The target is a bacterial DUF4298 domain-containing protein.

Target sequence: MALLEKVRRLERYVQLTDGQVDDVLESTLDKMLERERQRLLRQQARLEAQIADFEARYGWNSEEFYHRFERGELGDDTDFVEWSATIEMLRDLQRTIDLLGGESTE

Starting nanobody, numbered sequentially along the chain: EVQLVESGGGLVQAGGSLRLFCAASGFTVSSYYMAWLRQAPGKRREWVALIYISGITSYAKSVKDRFTISRDNAKNTVSLQMNSLKPEDTAIYFCAKLKYGVSNEIDSWGQGTQVTVSS

All structures and binding outcomes here are computed predictions, with no experiment behind them.

## Variant 1: Glu105→Tyr

Glu105, in the binder's CDR3, only grazes target Glu63. Substituting Tyr is expected to leave affinity about the same. The nanobody docks differently, with Tyr105 hydrogen-bonding to the backbone of target Thr78 and resting against Val81 and Glu82. This brings no clear advantage, so the starting design remains the current lead.

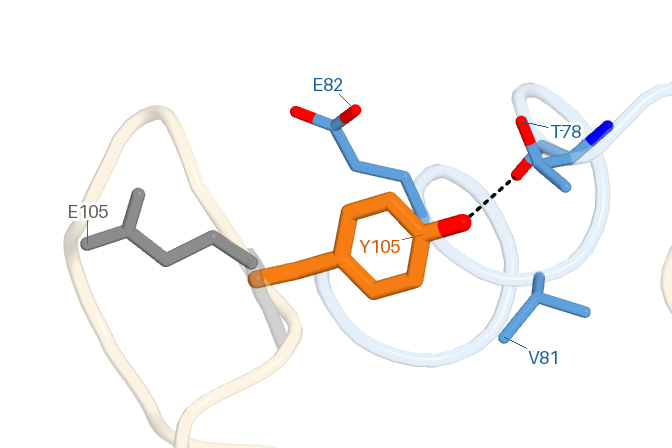
Glu105→Tyr near target Thr78, Val81 and Glu82, with the old binder laid onto the new pose (old side chain gray, new orange, target residues blue). In every panel, a dashed line is a polar contact in that particular model; the description keeps to bonds found in a majority of the models.

## Variant 2: Tyr33→Lys + Ile53→Tyr

CDR1's Tyr33 hydrogen-bonds to target Glu48 and Gln94 and lies against Glu48 and Leu90, while CDR2's Ile53 brushes Gln44, Glu48 and Gln94. This variant should bind less avidly than the current lead. No reliable binding mode emerges. Losing the Tyr33 contacts is a plausible cause, though neither substitution is isolated.

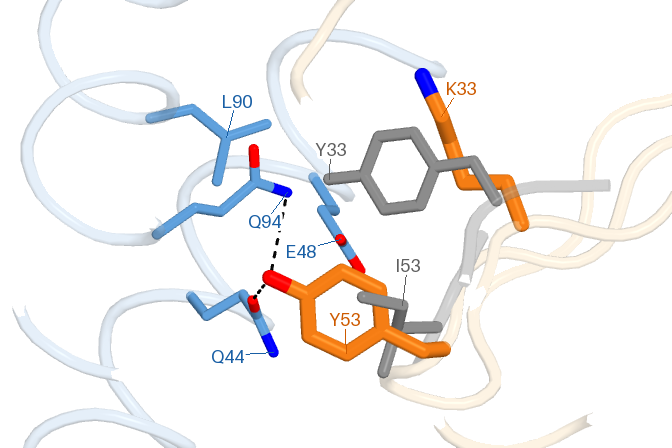
Tyr33→Lys + Ile53→Tyr with target Gln44, Glu48, Leu90 and Gln94.

## Variant 3: Tyr100→Ser + Asn104→Glu

In CDR3, Tyr100 lightly contacts target Gln94 and Arg95, and Asn104 skims Glu63 and Arg91. With both replaced, the modelled association deteriorates. The binder's placement becomes uncertain, and such faint original contacts do little to explain why.

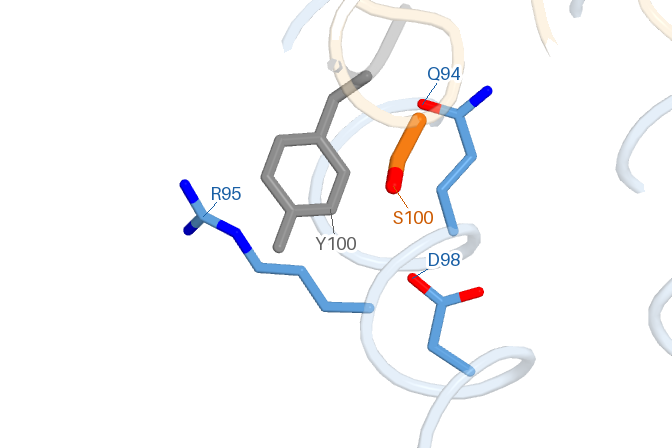
Tyr100→Ser, laid onto the earlier pose, with target Gln94, Arg95 and Asp98.

## Variant 4: Asn104→Lys

Here binder Asn104, near target Glu63 and Arg91, changes alone. Relative to the current lead, predicted binding worsens. There is no dependable complex to inspect, but repulsion from Arg91 might outweigh any attraction to Glu63.

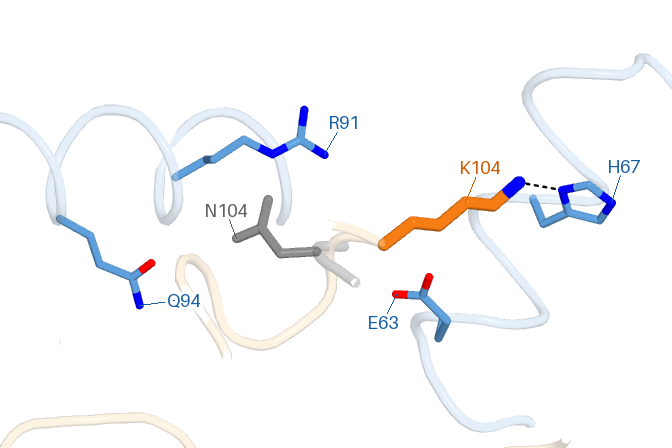
Asn104→Lys with target Glu63, His67, Arg91 and Gln94.

## Variant 5: Gly101→Val

Gly101 in CDR3 makes a backbone hydrogen bond to target Gln94. The sequence containing Val is predicted to bind more tightly and becomes the current lead. The hydrogen bond gives way to light contacts with target Ile51, Ser62, Glu63, Ile87 and Leu90. Binder Ile53, Tyr100 and Val102 also settle against target Gln44, Arg91 and Glu63, respectively. Valine probably begins to cover a partly hydrophobic patch while restraining the loop.

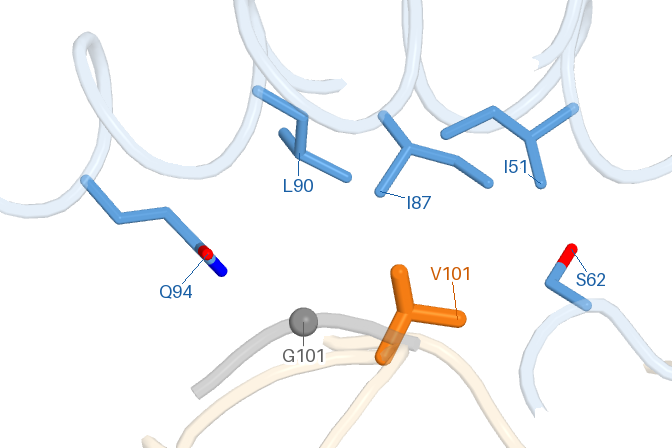
Gly101→Val with target Ile51, Ser62, Ile87, Leu90 and Gln94.

## Variant 6: Ile56→Met

Ile56 in CDR2 sits against target Glu48 and Ala49. Changing it to Met hurts predicted binding badly. Met56 keeps only the Ala49 contact. A flexible, unbranched chain may fit this helix surface less well, although that hardly accounts for so large a drop.

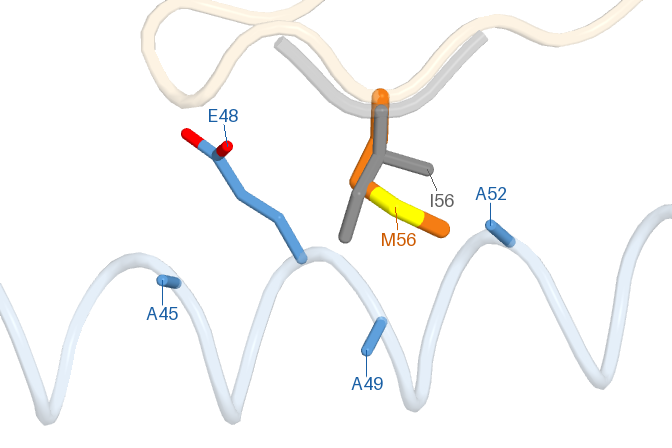
Ile56→Met with target Ala45, Glu48, Ala49 and Ala52.

## Variant 7: Val101→Ile + Asn104→His

Binder Val101 loosely meets the patch around target Ile51, and binder Asn104 now just reaches target His67. The paired substitutions are expected to raise affinity, and both carry forward. Ile101 keeps valine's light contacts and extends to target Glu55, while His104 rests against His67. Better filling at either site could be responsible.

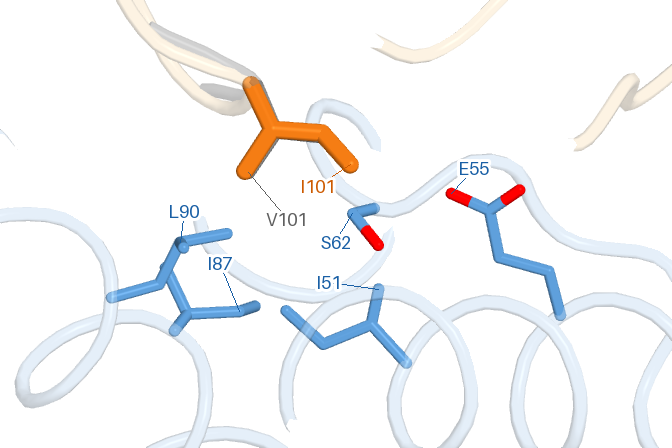
Val101→Ile with target Ile51, Glu55, Ser62, Ile87 and Leu90.

## Variant 8: Ser54→Tyr

Ser54 in CDR2 nestles against target Ala45 and hydrogen-bonds to Glu48 through both backbone and side chain. The binder with Tyr should bind far less avidly than the current lead. It finds no convincing pose, likely because a ring cannot fit where serine approaches the helix so closely.

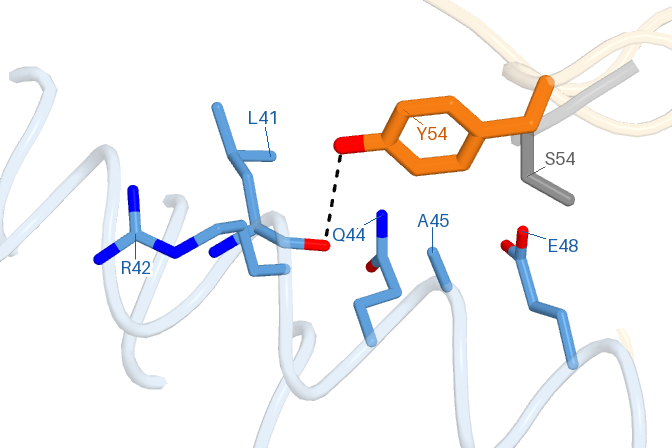
Ser54→Tyr with target Leu41, Arg42, Gln44, Ala45 and Glu48.

## Variant 9: Tyr52→Lys

CDR2's Tyr52 lies across target Glu48, Ile51 and Ala52 and hydrogen-bonds to Glu55. With Lys, the modelled association deteriorates sharply. The binder adopts another pose, where Lys52 forms salt bridges with target Glu70 and Glu88 and a hydrogen bond to Tyr66. The lost ring presumably helps anchor the original arrangement.

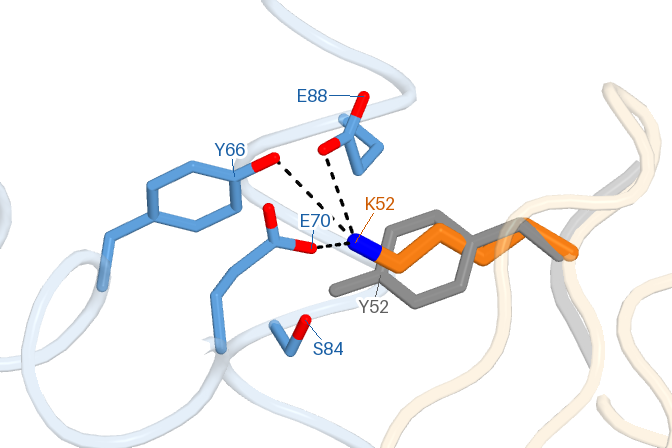
Tyr52→Lys, with the old binder laid onto the new pose, near target Tyr66, Glu70, Ser84 and Glu88.

## Variant 10: Lys99→Tyr + His104→Ser

In CDR3, Lys99 forms a salt bridge with target Asp98, and His104 leans on target His67. Against the current lead, predicted binding falls steeply. No pose is trustworthy. Removing the charge, shrinking residue 104, or both could be to blame.

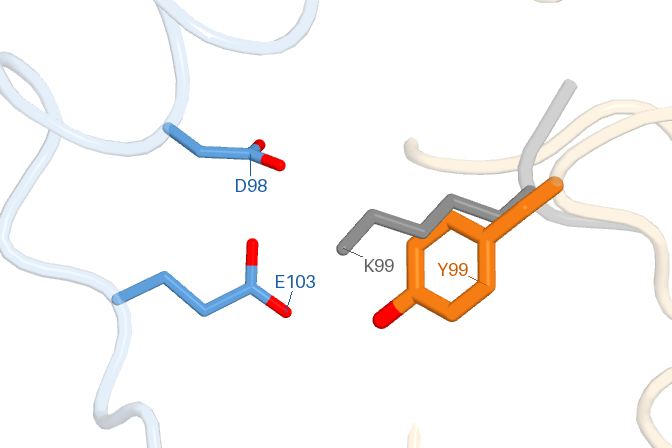
Lys99→Tyr, laid onto the earlier pose, with target Asp98 and Glu103.

## Variant 11: Ile56→Arg + Ser103→Asp

Binder Ile56 contacts target Glu48 and Ala49, while CDR3's Ser103 makes a backbone hydrogen bond to target Glu63. This sequence is predicted to bind much more loosely, and its docking is unresolved. Arginine may be too long for the isoleucine site, and aspartate may repel Glu63, but their effects cannot be separated.

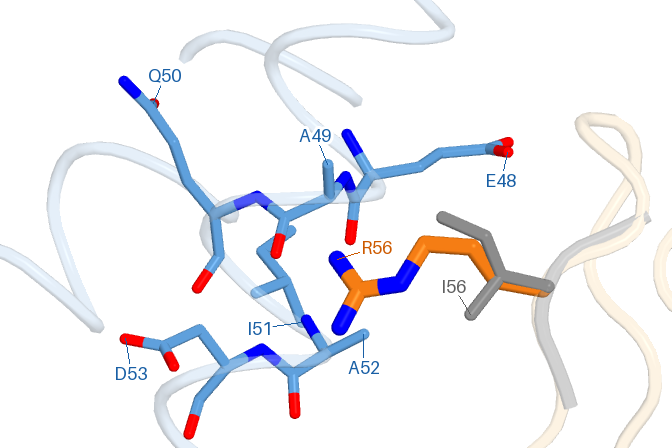
Ile56→Arg, laid onto the earlier pose, with target Glu48 through Asp53.

## Variant 12: Tyr33→Arg

Binder Tyr33 still links target Glu48 and Gln94 through hydrogen bonds. Arg here greatly harms computed binding and leaves no well-defined complex. Together with variant 2, this suggests that a positive charge near Glu48 cannot replace tyrosine's rigid ring and well-placed hydroxyl.

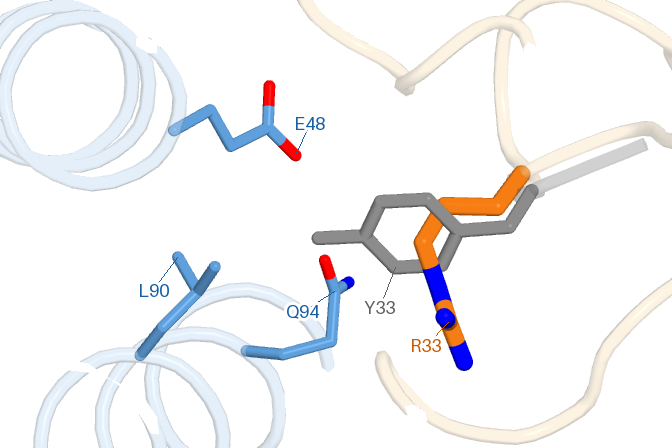
Tyr33→Arg with target Glu48, Leu90 and Gln94.

## Variant 13: Leu98→Lys

Leu98 in CDR3 has no persistent contact with the target. Lys is expected to raise affinity, and this variant becomes the current lead. Lys98 forms a salt bridge with target Glu63. The charge probably pays off because it adds an interaction without sacrificing an existing one.

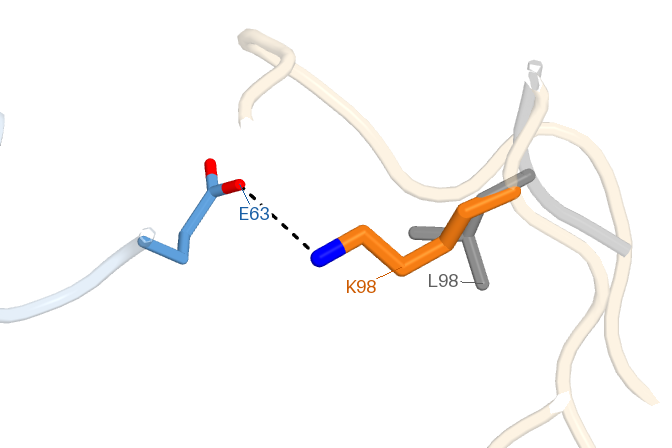
Leu98→Lys with target Glu63.

## Variant 14: Tyr33→Ala + Ile101→Tyr

Binder Tyr33 bonds to target Glu48 and Gln94, and binder Ile101 now sits firmly against target Ile51 and Ser62. The variant should bind less avidly than the current lead.

The pose shifts: Ala33 loses steady contact, and Tyr101 moves to target Arg91, Gln94, Arg95, Asp98 and Thr105, hydrogen-bonding to Asp98. Binder Ile53 and Tyr100 gain hydrogen bonds to target Glu48, but binder Tyr52 and Ile56 lose some packing. The new contacts apparently fail to repay those losses.

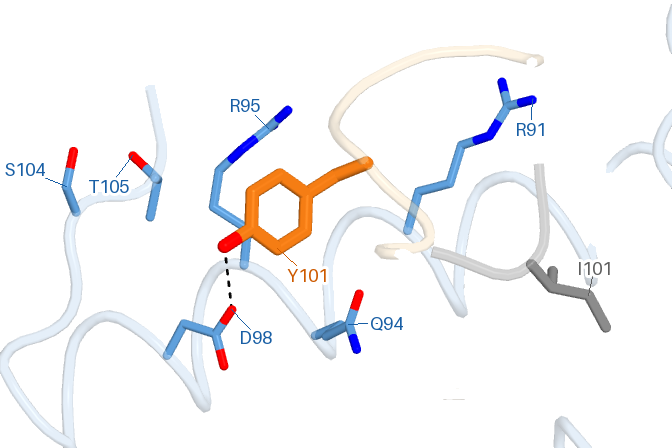
Ile101→Tyr, with the old binder laid onto the new pose, near target Arg91, Gln94, Arg95, Asp98 and Thr105.

## Variant 15: Tyr52→Lys

This substitution returns on a binder now carrying Lys98, where Tyr52 still covers target Glu48, Ile51 and Ala52 and bonds to Glu55. Relative to the current lead, predicted binding deteriorates. Lys52 contacts Glu48 and forms a salt bridge with Glu55, but leaves Ile51 and Ala52. Hydrogen bonds from binder Ser58 to target Glu55 and from binder Ser103 to target Glu63 also disappear. Charge pairing again seems a poor trade for the ring.

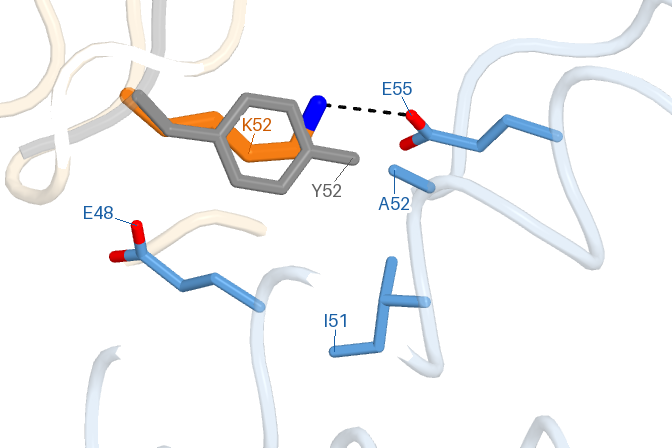
Tyr52→Lys with target Glu48, Ile51, Ala52 and Glu55.

## Variant 16: Ser58→Phe + Tyr100→Phe

CDR2's Ser58 hydrogen-bonds to target Glu55, and CDR3's Tyr100 lies along target Arg91, Gln94 and Arg95. The sequence with both substitutions is predicted to bind more loosely. Phe58 trades the hydrogen bond for packing against target Glu55, Gly59, Trp60 and Asn61. Phe100 loses Gln94, and binder Tyr52 loses target Ile51. Either missing hydroxyl, or the added bulk at 58, could explain the decline.

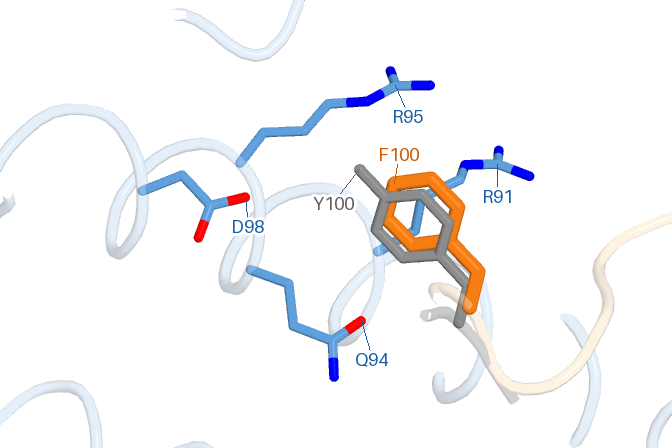
Tyr100→Phe with target Arg91, Gln94, Arg95 and Asp98.

## The final design and what the target favors

Variant 13 is the best overall. It differs from the start by Leu98→Lys + Gly101→Ile + Asn104→His and is predicted to bind far better, with a confidently modelled interface.

Final sequence: EVQLVESGGGLVQAGGSLRLFCAASGFTVSSYYMAWLRQAPGKRREWVALIYISGITSYAKSVKDRFTISRDNAKNTVSLQMNSLKPEDTAIYFCAKKKYIVSHEIDSWGQGTQVTVSS

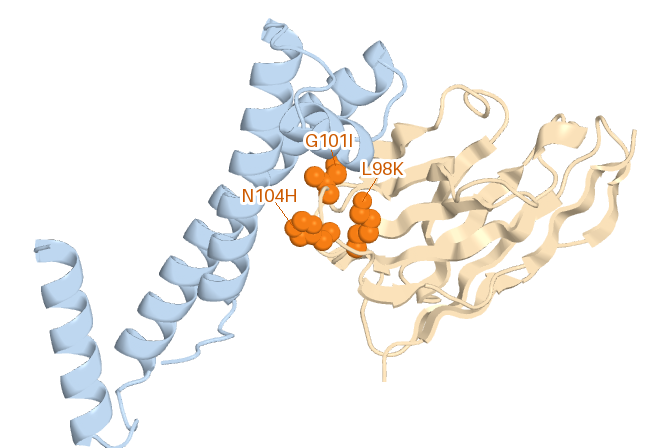
The final complex, with the target pale blue, the binder pale orange and side chains that differ from the start as orange spheres.

On the target helix bearing Glu48 and Glu55, the predictions favor close fit and neutral hydrogen-bond donors. In the binder, that means tyrosines at 33 and 52, a small serine at 54, branched isoleucine at 56 and probably serine at 58.

In CDR3, they favor a branched hydrophobic residue at 101 facing target Ile51, and lysine at 98 pairing with target Glu63. Binder Lys99, Tyr100, Ser103 and His104 also look worth keeping, though that evidence comes from paired substitutions. Binder Val102, never varied, adds packing around target Tyr66 and Ile87.

The predictions argue against bulk at binder position 54, methionine at 56, lysine at 104, and trading Tyr33 or Tyr52 for a positive charge merely because the target surface nearby is acidic.